# Designing an antibody Fv against an ABM domain: a review of the variants

The most distinctive residue of this site is a cysteine, small and only weakly polar, in a loop between more strongly polar neighbors. It belongs to an ABM domain-containing protein from Rikenellaceae, and the binder is an antibody Fv.

Target: MITIVARNVIREGKQEDFLKAVQPLIEASRAECGNVFYDLYEDVADSRAFCFIERWADEEAVAAHNASPHFRAWTAAKAEFVEAGTVARYRQR

Starting design, heavy then light chain: VH: EVQLQQSGAELVKAGASVKLSCPASGLDVLYNGIHWVKQRPEQGLEWIGRIIAIIGITKFDPKFQGKATITADTSSNTAYLQLSSLTSEDTAVYYCARMMKLYFDYWGQGTTLTVSS VL: DIQMTQSSSSFSVSLGDRVTITCKATEDISELAAWYQQKPGSAPRLLISGAYKLQTGVPSRFSGSGSGKDYTLSITSLQTEDVATYYCQQSVSSPTTFGGGTKLEIK

Predicted starting complex, target first:
Amino acid sequence: MITIVARNVIREGKQEDFLKAVQPLIEASRAECGNVFYDLYEDVADSRAFCFIERWADEEAVAAHNASPHFRAWTAAKAEFVEAGTVARYRQR
Amino acid sequence: EVQLQQSGAELVKAGASVKLSCPASGLDVLYNGIHWVKQRPEQGLEWIGRIIAIIGITKFDPKFQGKATITADTSSNTAYLQLSSLTSEDTAVYYCARMMKLYFDYWGQGTTLTVSS
Amino acid sequence: DIQMTQSSSSFSVSLGDRVTITCKATEDISELAAWYQQKPGSAPRLLISGAYKLQTGVPSRFSGSGSGKDYTLSITSLQTEDVATYYCQQSVSSPTTFGGGTKLEIK
Repeated sequence: MITIVARNVIREGKQEDFLKAVQPLIEASRAECGNVFYDLYEDVADSRAFCFIERWADEEAVAAHNASPHFRAWTAAKAEFVEAGTVARYRQR
Repeated sequence: EVQLQQSGAELVKAGASVKLSCPASGLDVLYNGIHWVKQRPEQGLEWIGRIIAIIGITKFDPKFQGKATITADTSSNTAYLQLSSLTSEDTAVYYCARMMKLYFDYWGQGTTLTVSS
Repeated sequence: DIQMTQSSSSFSVSLGDRVTITCKATEDISELAAWYQQKPGSAPRLLISGAYKLQTGVPSRFSGSGSGKDYTLSITSLQTEDVATYYCQQSVSSPTTFGGGTKLEIK
């Protein structure tokens, strides 16, 4: 099991457009082979900070997700919405 | 409508190879994990392996390493299972199935393989 | 490997019965269990995913429960079309594994 935490700081005034733009990404990712969950969270203190928390069965499922058309479409659009971001990857102990 | 329309029954001699087909409609084999499952008469379900065509990677139960090969042809929207060096232990029904999340939500009707001496 | 064990290979049942089928995993599978129904001559059919989620088109007399290593499929008011073999499954760890099956037989 691989857990991914992808933090994104959204450009000022782009939050609503960001939320609309990522809905197809979320829906398609939740249907992928090997996806356990794919959820978006808003920071309780910073209205521009959002976090994807994802869990995948294995590295091959993550690689398939990264190659998917819905992820590639998001990657191509990301710069319009995201000012800064980090990705961290975890295994459950 | 999603369908996995498997090829018909096969009778093959021991020592030979066979290639079973799983044409898909209503889903794209390129973007969907296709798995293969073996069921011998009066026995349970045994996972063989799967292909993730978009990244060109397969994974197998170690018991089927060297026995099974799984491929996909995206132009015909078809997955294949090849079994080599057939023995009587390979006589079974073989299913292809689509995995959504961790679960098999669509199954082919199965192909019966009989291995004769 | 995670093994899935169904303690009963068959049950003798009557129409209208409440039937409970159990499955035990060798490791915690975090409620990521599935249940399949298979009738003679047919492919398995997904009934329940995520231990609890009834699939579209599956009658409401079917339900799933459990946590950790222990999972249950229940059928209330058994119908003739429910006479089948039932399998549990996990894909939390590769290889994907199934229980040995529990066959329902009419008395």

Binder residues carry the prefix H: or L:, target residues carry none, and numbering is sequential along each chain. Every structure here is a model, and whether a mutation helps or hurts binding is a computed prediction that no experiment has confirmed.

That cysteine, Cys33, lies between two kinds of surface. To one side, Asp58 and Glu60 supply negative charge, while Ala63, Ala64 and Ala67 form a low, greasy helix face. To the other runs the stretch from Arg30 to Val36. In the starting model, CDR-H2 covers the acids and alanines, CDR-H3 lies along the 30s stretch, and the light chain adds L:Leu32 on Val36 and L:Val92 on Met1.

## H:Lys101Arg and L:Lys53Arg

H:Lys101, in CDR-H3, is the busiest binder residue. Its side chain hydrogen-bonds to the backbone of Arg30 and to Asn35, and its own backbone bonds with the backbones of Glu32 and Gly34. L:Lys53, in CDR-L2, has no steady target contact. Both become arginine, keeping their charge. The variant ranks far lower than the starting design, which remains the current lead. The model settles on no reliable pose, so there are no new contacts to read. Arginine's larger head group may not fit where lysine does at H:101, though the two mutations are not separated.

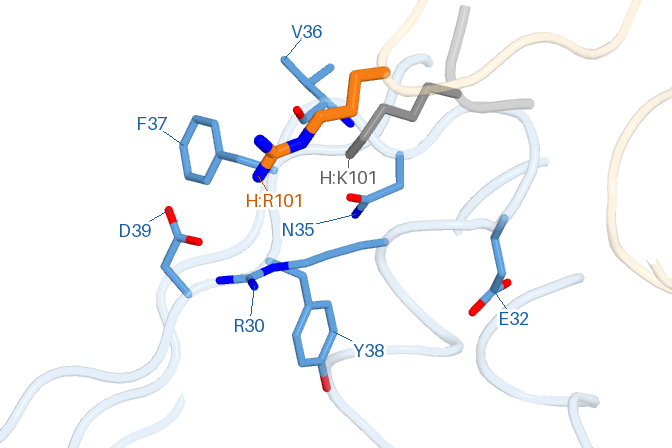
H:Lys101Arg in close-up, near target residues Arg30, Glu32, Asn35 and Val36, with the old side chain gray, the new one orange and the target blue. Dashes in these pictures mark polar contacts in a single prediction; the discussion ignores those that don't recur across predictions.

## H:Arg50Asn and H:Met100Tyr

H:Arg50, in CDR-H2, forms a salt bridge with Asp58. H:Met100, in CDR-H3, rests against Ala31. With asparagine and tyrosine in their places, the modelled interface deteriorates severely, and the current lead stands. No dependable pose emerges. Asparagine is shorter and uncharged, so it cannot replace the salt bridge, which probably contributes to the drop. The part played by tyrosine is unresolved.

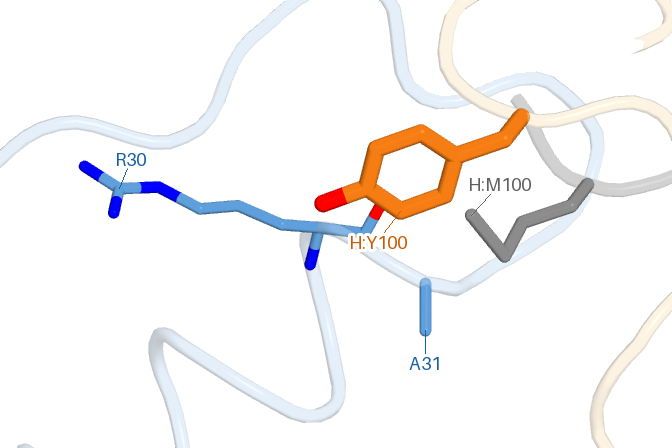
H:Met100Tyr in close-up, near target residues Arg30 and Ala31.

## H:Tyr31Phe and H:Ile52Pro

H:Tyr31, in CDR-H1, lies against Pro69, and H:Ile52, in CDR-H2, against Glu60. The first mutation removes only a hydroxyl group; the second swaps isoleucine for the smaller proline. This variant also ranks far lower, and neither mutation is kept. Its pose is too uncertain to show what either new residue touches. One plausible factor is that proline offers less side chain to cover the target at H:52.

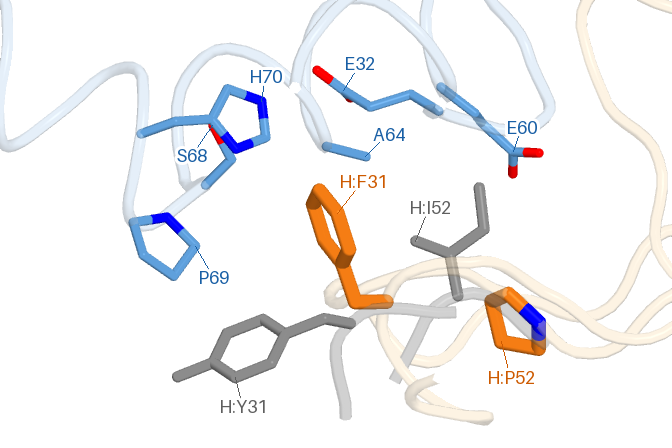
H:Tyr31Phe and H:Ile52Pro in close-up, near target residues Glu32, Glu60, Ala64 and Pro69.

## H:Tyr31Asp, H:Ile57Val and L:Ser94Gly

H:Tyr31 touches Pro69, H:Ile57 in CDR-H2 touches Glu60, and L:Ser94 in CDR-L3 has no steady partner. Here they become aspartate, valine and glycine. The variant ranks higher than the starting design, so all three mutations carry forward in a new current lead. H:Asp31 still meets Pro69, H:Val57 still meets Glu60, and L:Gly94 remains without a steady contact. The gains appear at unmutated residues: H:Arg50 forms a salt bridge with Glu60, and the H:Lys101 side chain hydrogen-bonds to the backbone of Val36. The added pairing of opposite charges may explain part of the predicted improvement, but nothing shows which mutation brings it about.

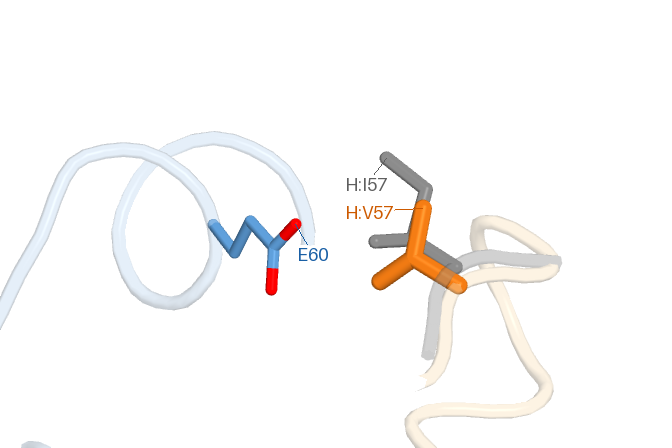
H:Ile57Val in close-up, beside target residue Glu60.

## H:Arg50Tyr, H:Met100Glu and L:Val92Ile

In the current lead, H:Arg50 pairs with Glu60, H:Met100 lies on Ala31, and L:Val92 in CDR-L3 covers Met1. The replacements are an uncharged aromatic, an acid and a slightly larger aliphatic. Predicted binding falls far below the lead, which is unchanged. Without a trustworthy pose, the new contacts are unknown. Tyrosine cannot supply the positive charge that faces Glu60, a likely but unisolated cause.

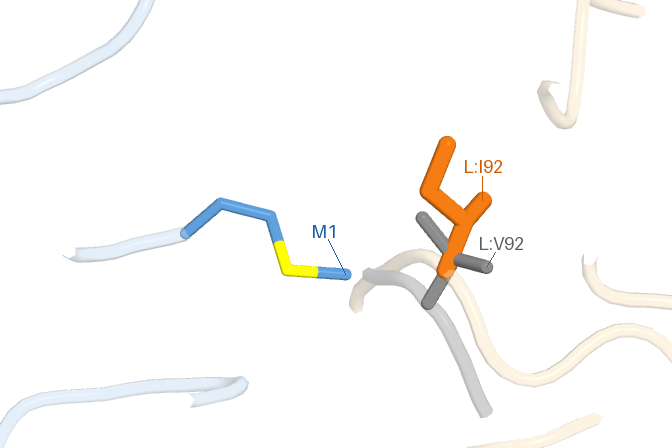
L:Val92Ile laid onto the earlier design's pose, near target residue Met1.

## H:Asp31Ile, H:Val57Ile and L:Leu32Trp

H:Asp31 sits on Pro69, H:Val57 on Glu60, and L:Leu32 in CDR-L1 on Val36. All three gain bulk, and H:57 returns to its original isoleucine. The variant ranks far lower and is set aside. H:Ile31 moves to Glu32 and His70, H:Ile57 only grazes Glu60, and L:Trp32 spans Met1 and Val36. Elsewhere, H:Asn32 gains a hydrogen bond to the backbone of Ala31, H:Ile54 reaches Ser68 and H:Leu102 reaches Val36. Against that, H:Ile55 loses Glu60, H:Met99 loses Cys33, and H:Lys101 loses its bond to the Arg30 backbone. A greasy isoleucine beside charged Glu32 is a poor match in polarity, which may add to these losses.

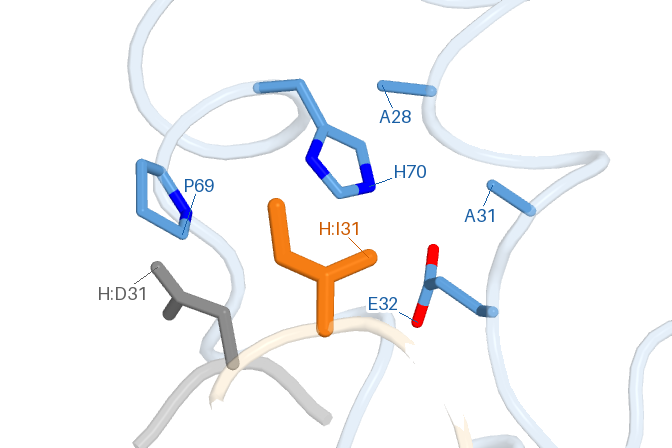
H:Asp31Ile in close-up, near target residues Glu32, Pro69 and His70.

## H:Ile54Arg and H:Ile55Val

These CDR-H2 neighbors cover the helix: H:Ile54 touches Ala64 and Ala67, and H:Ile55 touches Glu60, Ala63 and Ala64. One becomes a long, charged arginine, the other a shorter valine. The variant ranks level with the current lead, which is retained without either mutation. H:Arg54 now lies against Ala67 and Pro69, while H:Val55 keeps only Ala64. Valine's smaller size fits that narrower reach, but the contacts do not explain why the prediction holds steady.

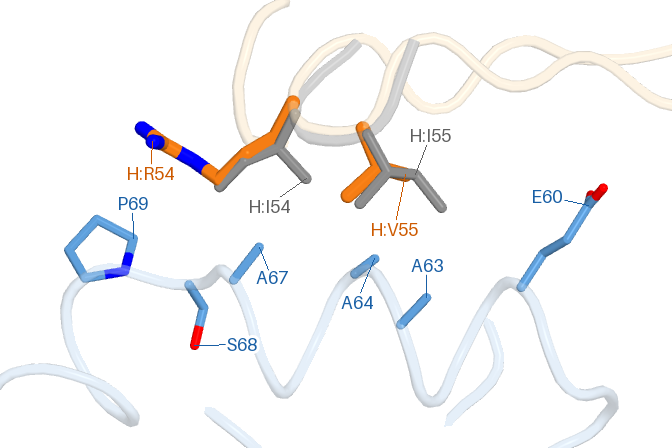
H:Ile54Arg and H:Ile55Val in close-up, near target residues Glu60, Ala63, Ala64, Ala67 and Pro69.

## H:Asp31Asn, H:Ile54Leu and H:Leu102Trp

H:Asp31 meets Pro69, H:Ile54 covers Ala64 and Ala67, and H:Leu102 in CDR-H3 lies on Gly34. The mutations remove a charge, rearrange an aliphatic side chain and introduce a large aromatic. The modelled interface deteriorates badly, leaving the lead in place. H:Asn31 makes only glancing contact with Pro69, H:Leu54 touches Ala67 and Ser68, and H:Trp102 lies on Val36 instead of Gly34. Tryptophan may simply be too large for leucine's place, though the other two mutations could share the blame.

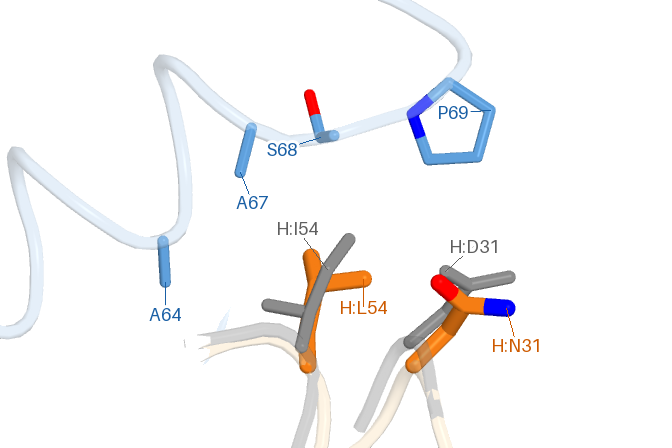
H:Ile54Leu and H:Asp31Asn in close-up, near target residues Ala64, Ala67, Ser68 and Pro69.

## H:Lys101Gly and H:Leu102Asn

H:Lys101 now bonds through its side chain to the backbones of Arg30 and Val36 and to Asn35, and H:Leu102 covers Gly34. Glycine removes the first side chain entirely, and asparagine makes the second polar. Far lower in rank, this variant is not adopted, and its pose cannot be relied on. Glycine has no side chain with which to make the lysine's hydrogen bonds, a probable contributor to the fall.

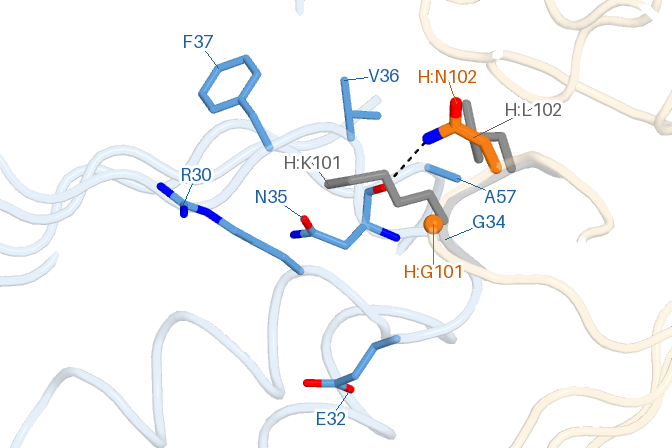
H:Lys101Gly and H:Leu102Asn in close-up, near target residues Arg30, Gly34, Asn35 and Val36.

## H:Asp31Phe, H:Arg50Lys and L:Leu32Phe

The lead has H:Asp31 on Pro69, H:Arg50 paired with Glu60, and L:Leu32 on Val36. Two positions become phenylalanine, while H:50 keeps its positive charge on a different side chain. The variant ranks far lower, so the lead does not change. H:Phe31 stays on Pro69, H:Lys50 pairs with Asp58 instead of Glu60, and L:Phe32 reaches both Met1 and Val36. H:Lys59 gains contact and a salt bridge with Glu60, and H:Met100 gains Cys33. However, H:Ile52 and H:Val57 lose Glu60, and H:Ile55 loses Ala64. Positive charge at H:50 therefore seems insufficient by itself in this combination.

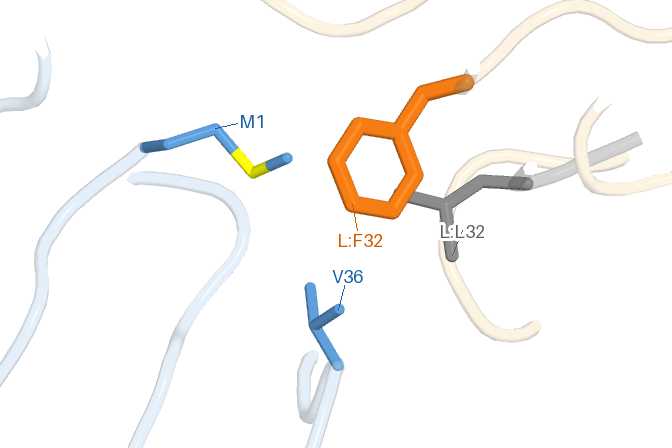
L:Leu32Phe in close-up, near target residues Met1 and Val36.

## H:Gly33Asn and H:Ile55Tyr

H:Gly33, in CDR-H1, just brushes Cys33, while H:Ile55 covers Glu60, Ala63 and Ala64. Both mutations add size and polarity. Predicted binding drops far below the current lead, and no convincing pose is available. Extra bulk may be hard to accommodate at one or both positions, but the pair cannot be separated.

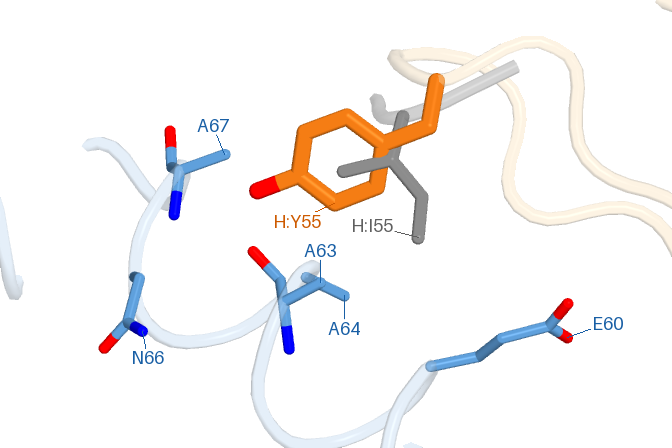
H:Ile55Tyr laid onto the earlier design's pose, near target residues Glu60, Ala63, Ala64 and Ala67.

## H:Ile55Val, H:Leu102Gly and L:Leu32Phe

H:Ile55 spans Glu60, Ala63 and Ala64, H:Leu102 covers Gly34, and L:Leu32 covers Val36. The first two side chains shrink and the third becomes aromatic. This variant ranks far lower, and the lead survives intact. The model gives no firm placement. H:Ile55Val also occurs in the variant that ranks level, so it is a less likely culprit; losing the greasy side chain at H:102 may matter more.

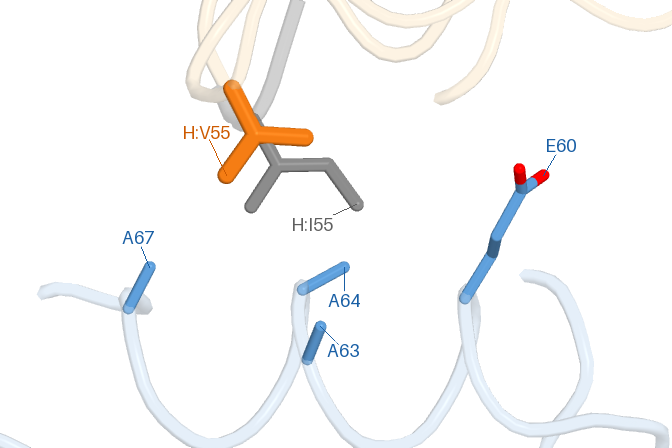
H:Ile55Val laid onto the earlier design's pose, near target residues Glu60, Ala63, Ala64 and Ala67.

## H:Asp31Asn, H:Arg50Glu and H:Ile52Phe

H:Asp31 touches Pro69, H:Arg50 pairs with Glu60, and H:Ile52 also lies on Glu60. The mutations neutralize one charge, reverse another and enlarge a greasy side chain. The modelled interface deteriorates severely, and none of the three is kept. No reliable contacts can be read. Glutamate at H:50 would face the acids Asp58 and Glu60, so like-charge repulsion is a reasonable suspicion.

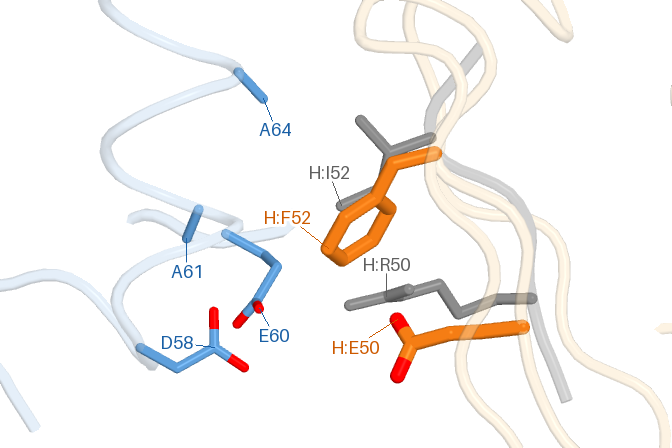
H:Ile52Phe and H:Arg50Glu in close-up, near target residues Asp58, Glu60, Ala61 and Ala64.

## H:Ile52Phe and H:Met100Lys

H:Ile52 lies on Glu60 and H:Met100 on Ala31. Phenylalanine comes in at the first position, this time with H:Arg50 intact, and lysine at the second. The variant ranks higher, and both mutations join the current lead. H:Phe52 reaches Cys33, Glu60, Ala61 and Ala64; H:Lys100 stays on Ala31; H:Ile55 gives up Glu60. The larger aromatic surface at H:52 probably helps, although lysine's share is not isolated.

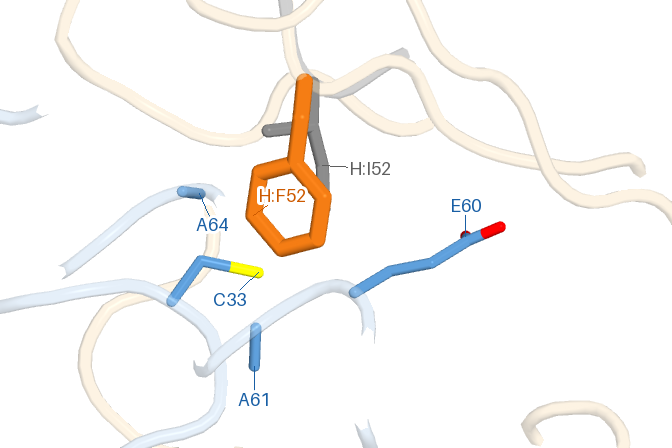
H:Ile52Phe in close-up, near target residues Cys33, Glu60, Ala61 and Ala64.

## H:His35Met, H:Ile54Thr and L:Val92Ala

H:His35, in CDR-H1, touches Cys33; H:Ile54 covers Ala64, Ala67 and Ser68; L:Val92 covers Met1. They become methionine, threonine and alanine. The variant ranks far lower than the new lead, which is kept. H:Met35 has no steady contact, H:Thr54 retains only Ala67, and L:Ala92 merely skims Met1. H:Lys101 also loses its packing against Arg30 and Asn35. Alanine's smaller size fits the weaker contact with Met1, but the cost of each mutation is unknown.

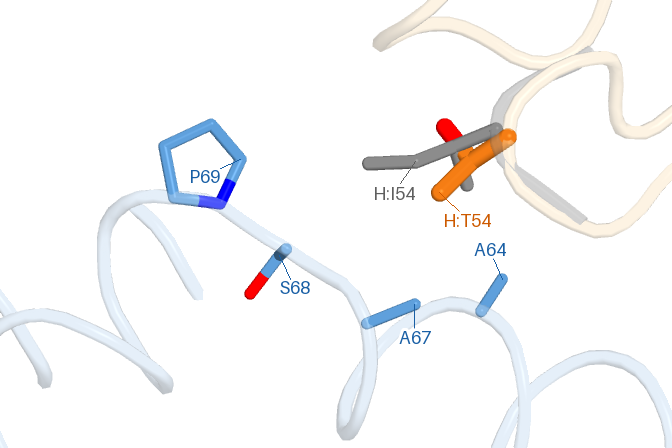
H:Ile54Thr in close-up, near target residues Ala64, Ala67, Ser68 and Pro69.

## H:Gly56Asp, L:Ser93Asn and L:Thr96Val

H:Gly56 in CDR-H2 and L:Ser93 and L:Thr96 in CDR-L3 have no steady target contacts. Their replacements are an acid, a larger polar residue and an aliphatic one. The variant ranks level with the current lead, and the mutations are not carried forward. None of the new side chains gains a steady contact either, which is consistent with the flat prediction.

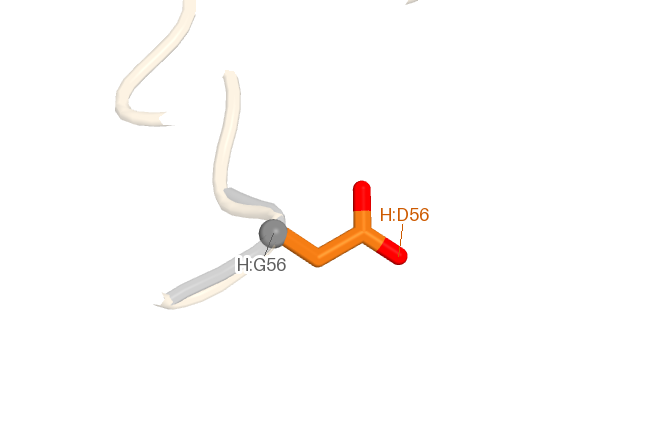
H:Gly56Asp in close-up, with no target residue close enough to be drawn.

## The best design

The best design overall is the lead established with H:Ile52Phe and H:Met100Lys. It also carries H:Tyr31Asp, H:Ile57Val and L:Ser94Gly, and it is predicted to rank far higher than the starting design.

Final design, heavy then light chain: VH: EVQLQQSGAELVKAGASVKLSCPASGLDVLDNGIHWVKQRPEQGLEWIGRIFAIIGVTKFDPKFQGKATITADTSSNTAYLQLSSLTSEDTAVYYCARMKKLYFDYWGQGTTLTVSS VL: DIQMTQSSSSFSVSLGDRVTITCKATEDISELAAWYQQKPGSAPRLLISGAYKLQTGVPSRFSGSGSGKDYTLSITSLQTEDVATYYCQQSVSGPTTFGGGTKLEIK

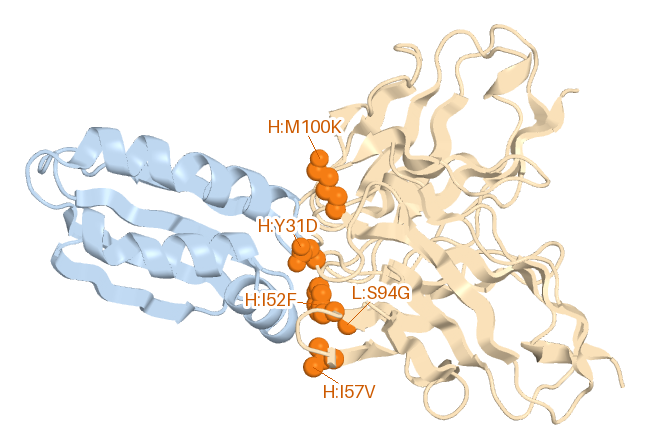
The whole final complex, with the target pale blue, the binder pale orange and the side chains that differ from the start shown as orange spheres.

## What this target wants from a binder

The predictions favor a heavy chain that matches three surfaces. Facing Asp58 and Glu60, they favor positive charge, supplied by H:Arg50 and H:Lys59. Asparagine, tyrosine, glutamate and even lysine at H:50 all occur in variants that rank far lower, always with other mutations. H:Lys59 is never mutated, so its importance rests on its contacts alone.

Over Cys33 and the alanine helix, greasy side chains suit the surface. Phenylalanine at H:52 is favored when H:Arg50 is present, while proline appears only in a much weaker variant. H:Ile55 has some freedom to become valine, but tyrosine is a risk. H:Ile54 tolerates arginine in one pairing; leucine and threonine appear only in losing combinations.

Along the 30s stretch, H:Lys101 is the residue to protect: arginine and glycine both accompany steep predicted losses. Leucine is the safest choice at H:102, where tryptophan, asparagine and glycine all fare poorly in company. Lysine at H:100 and aspartate at H:31 belong to the best design, but neither is proven as the source of its gains.

On the light chain, the predictions favor keeping L:Leu32 on Val36 and L:Val92 on Met1, since every variant that changes either ranks far lower, again alongside other mutations. Above all, avoid removing or reversing the charge at H:50, trimming H:Lys101, or counting a new contact as a gain without checking what the rest of the interface loses.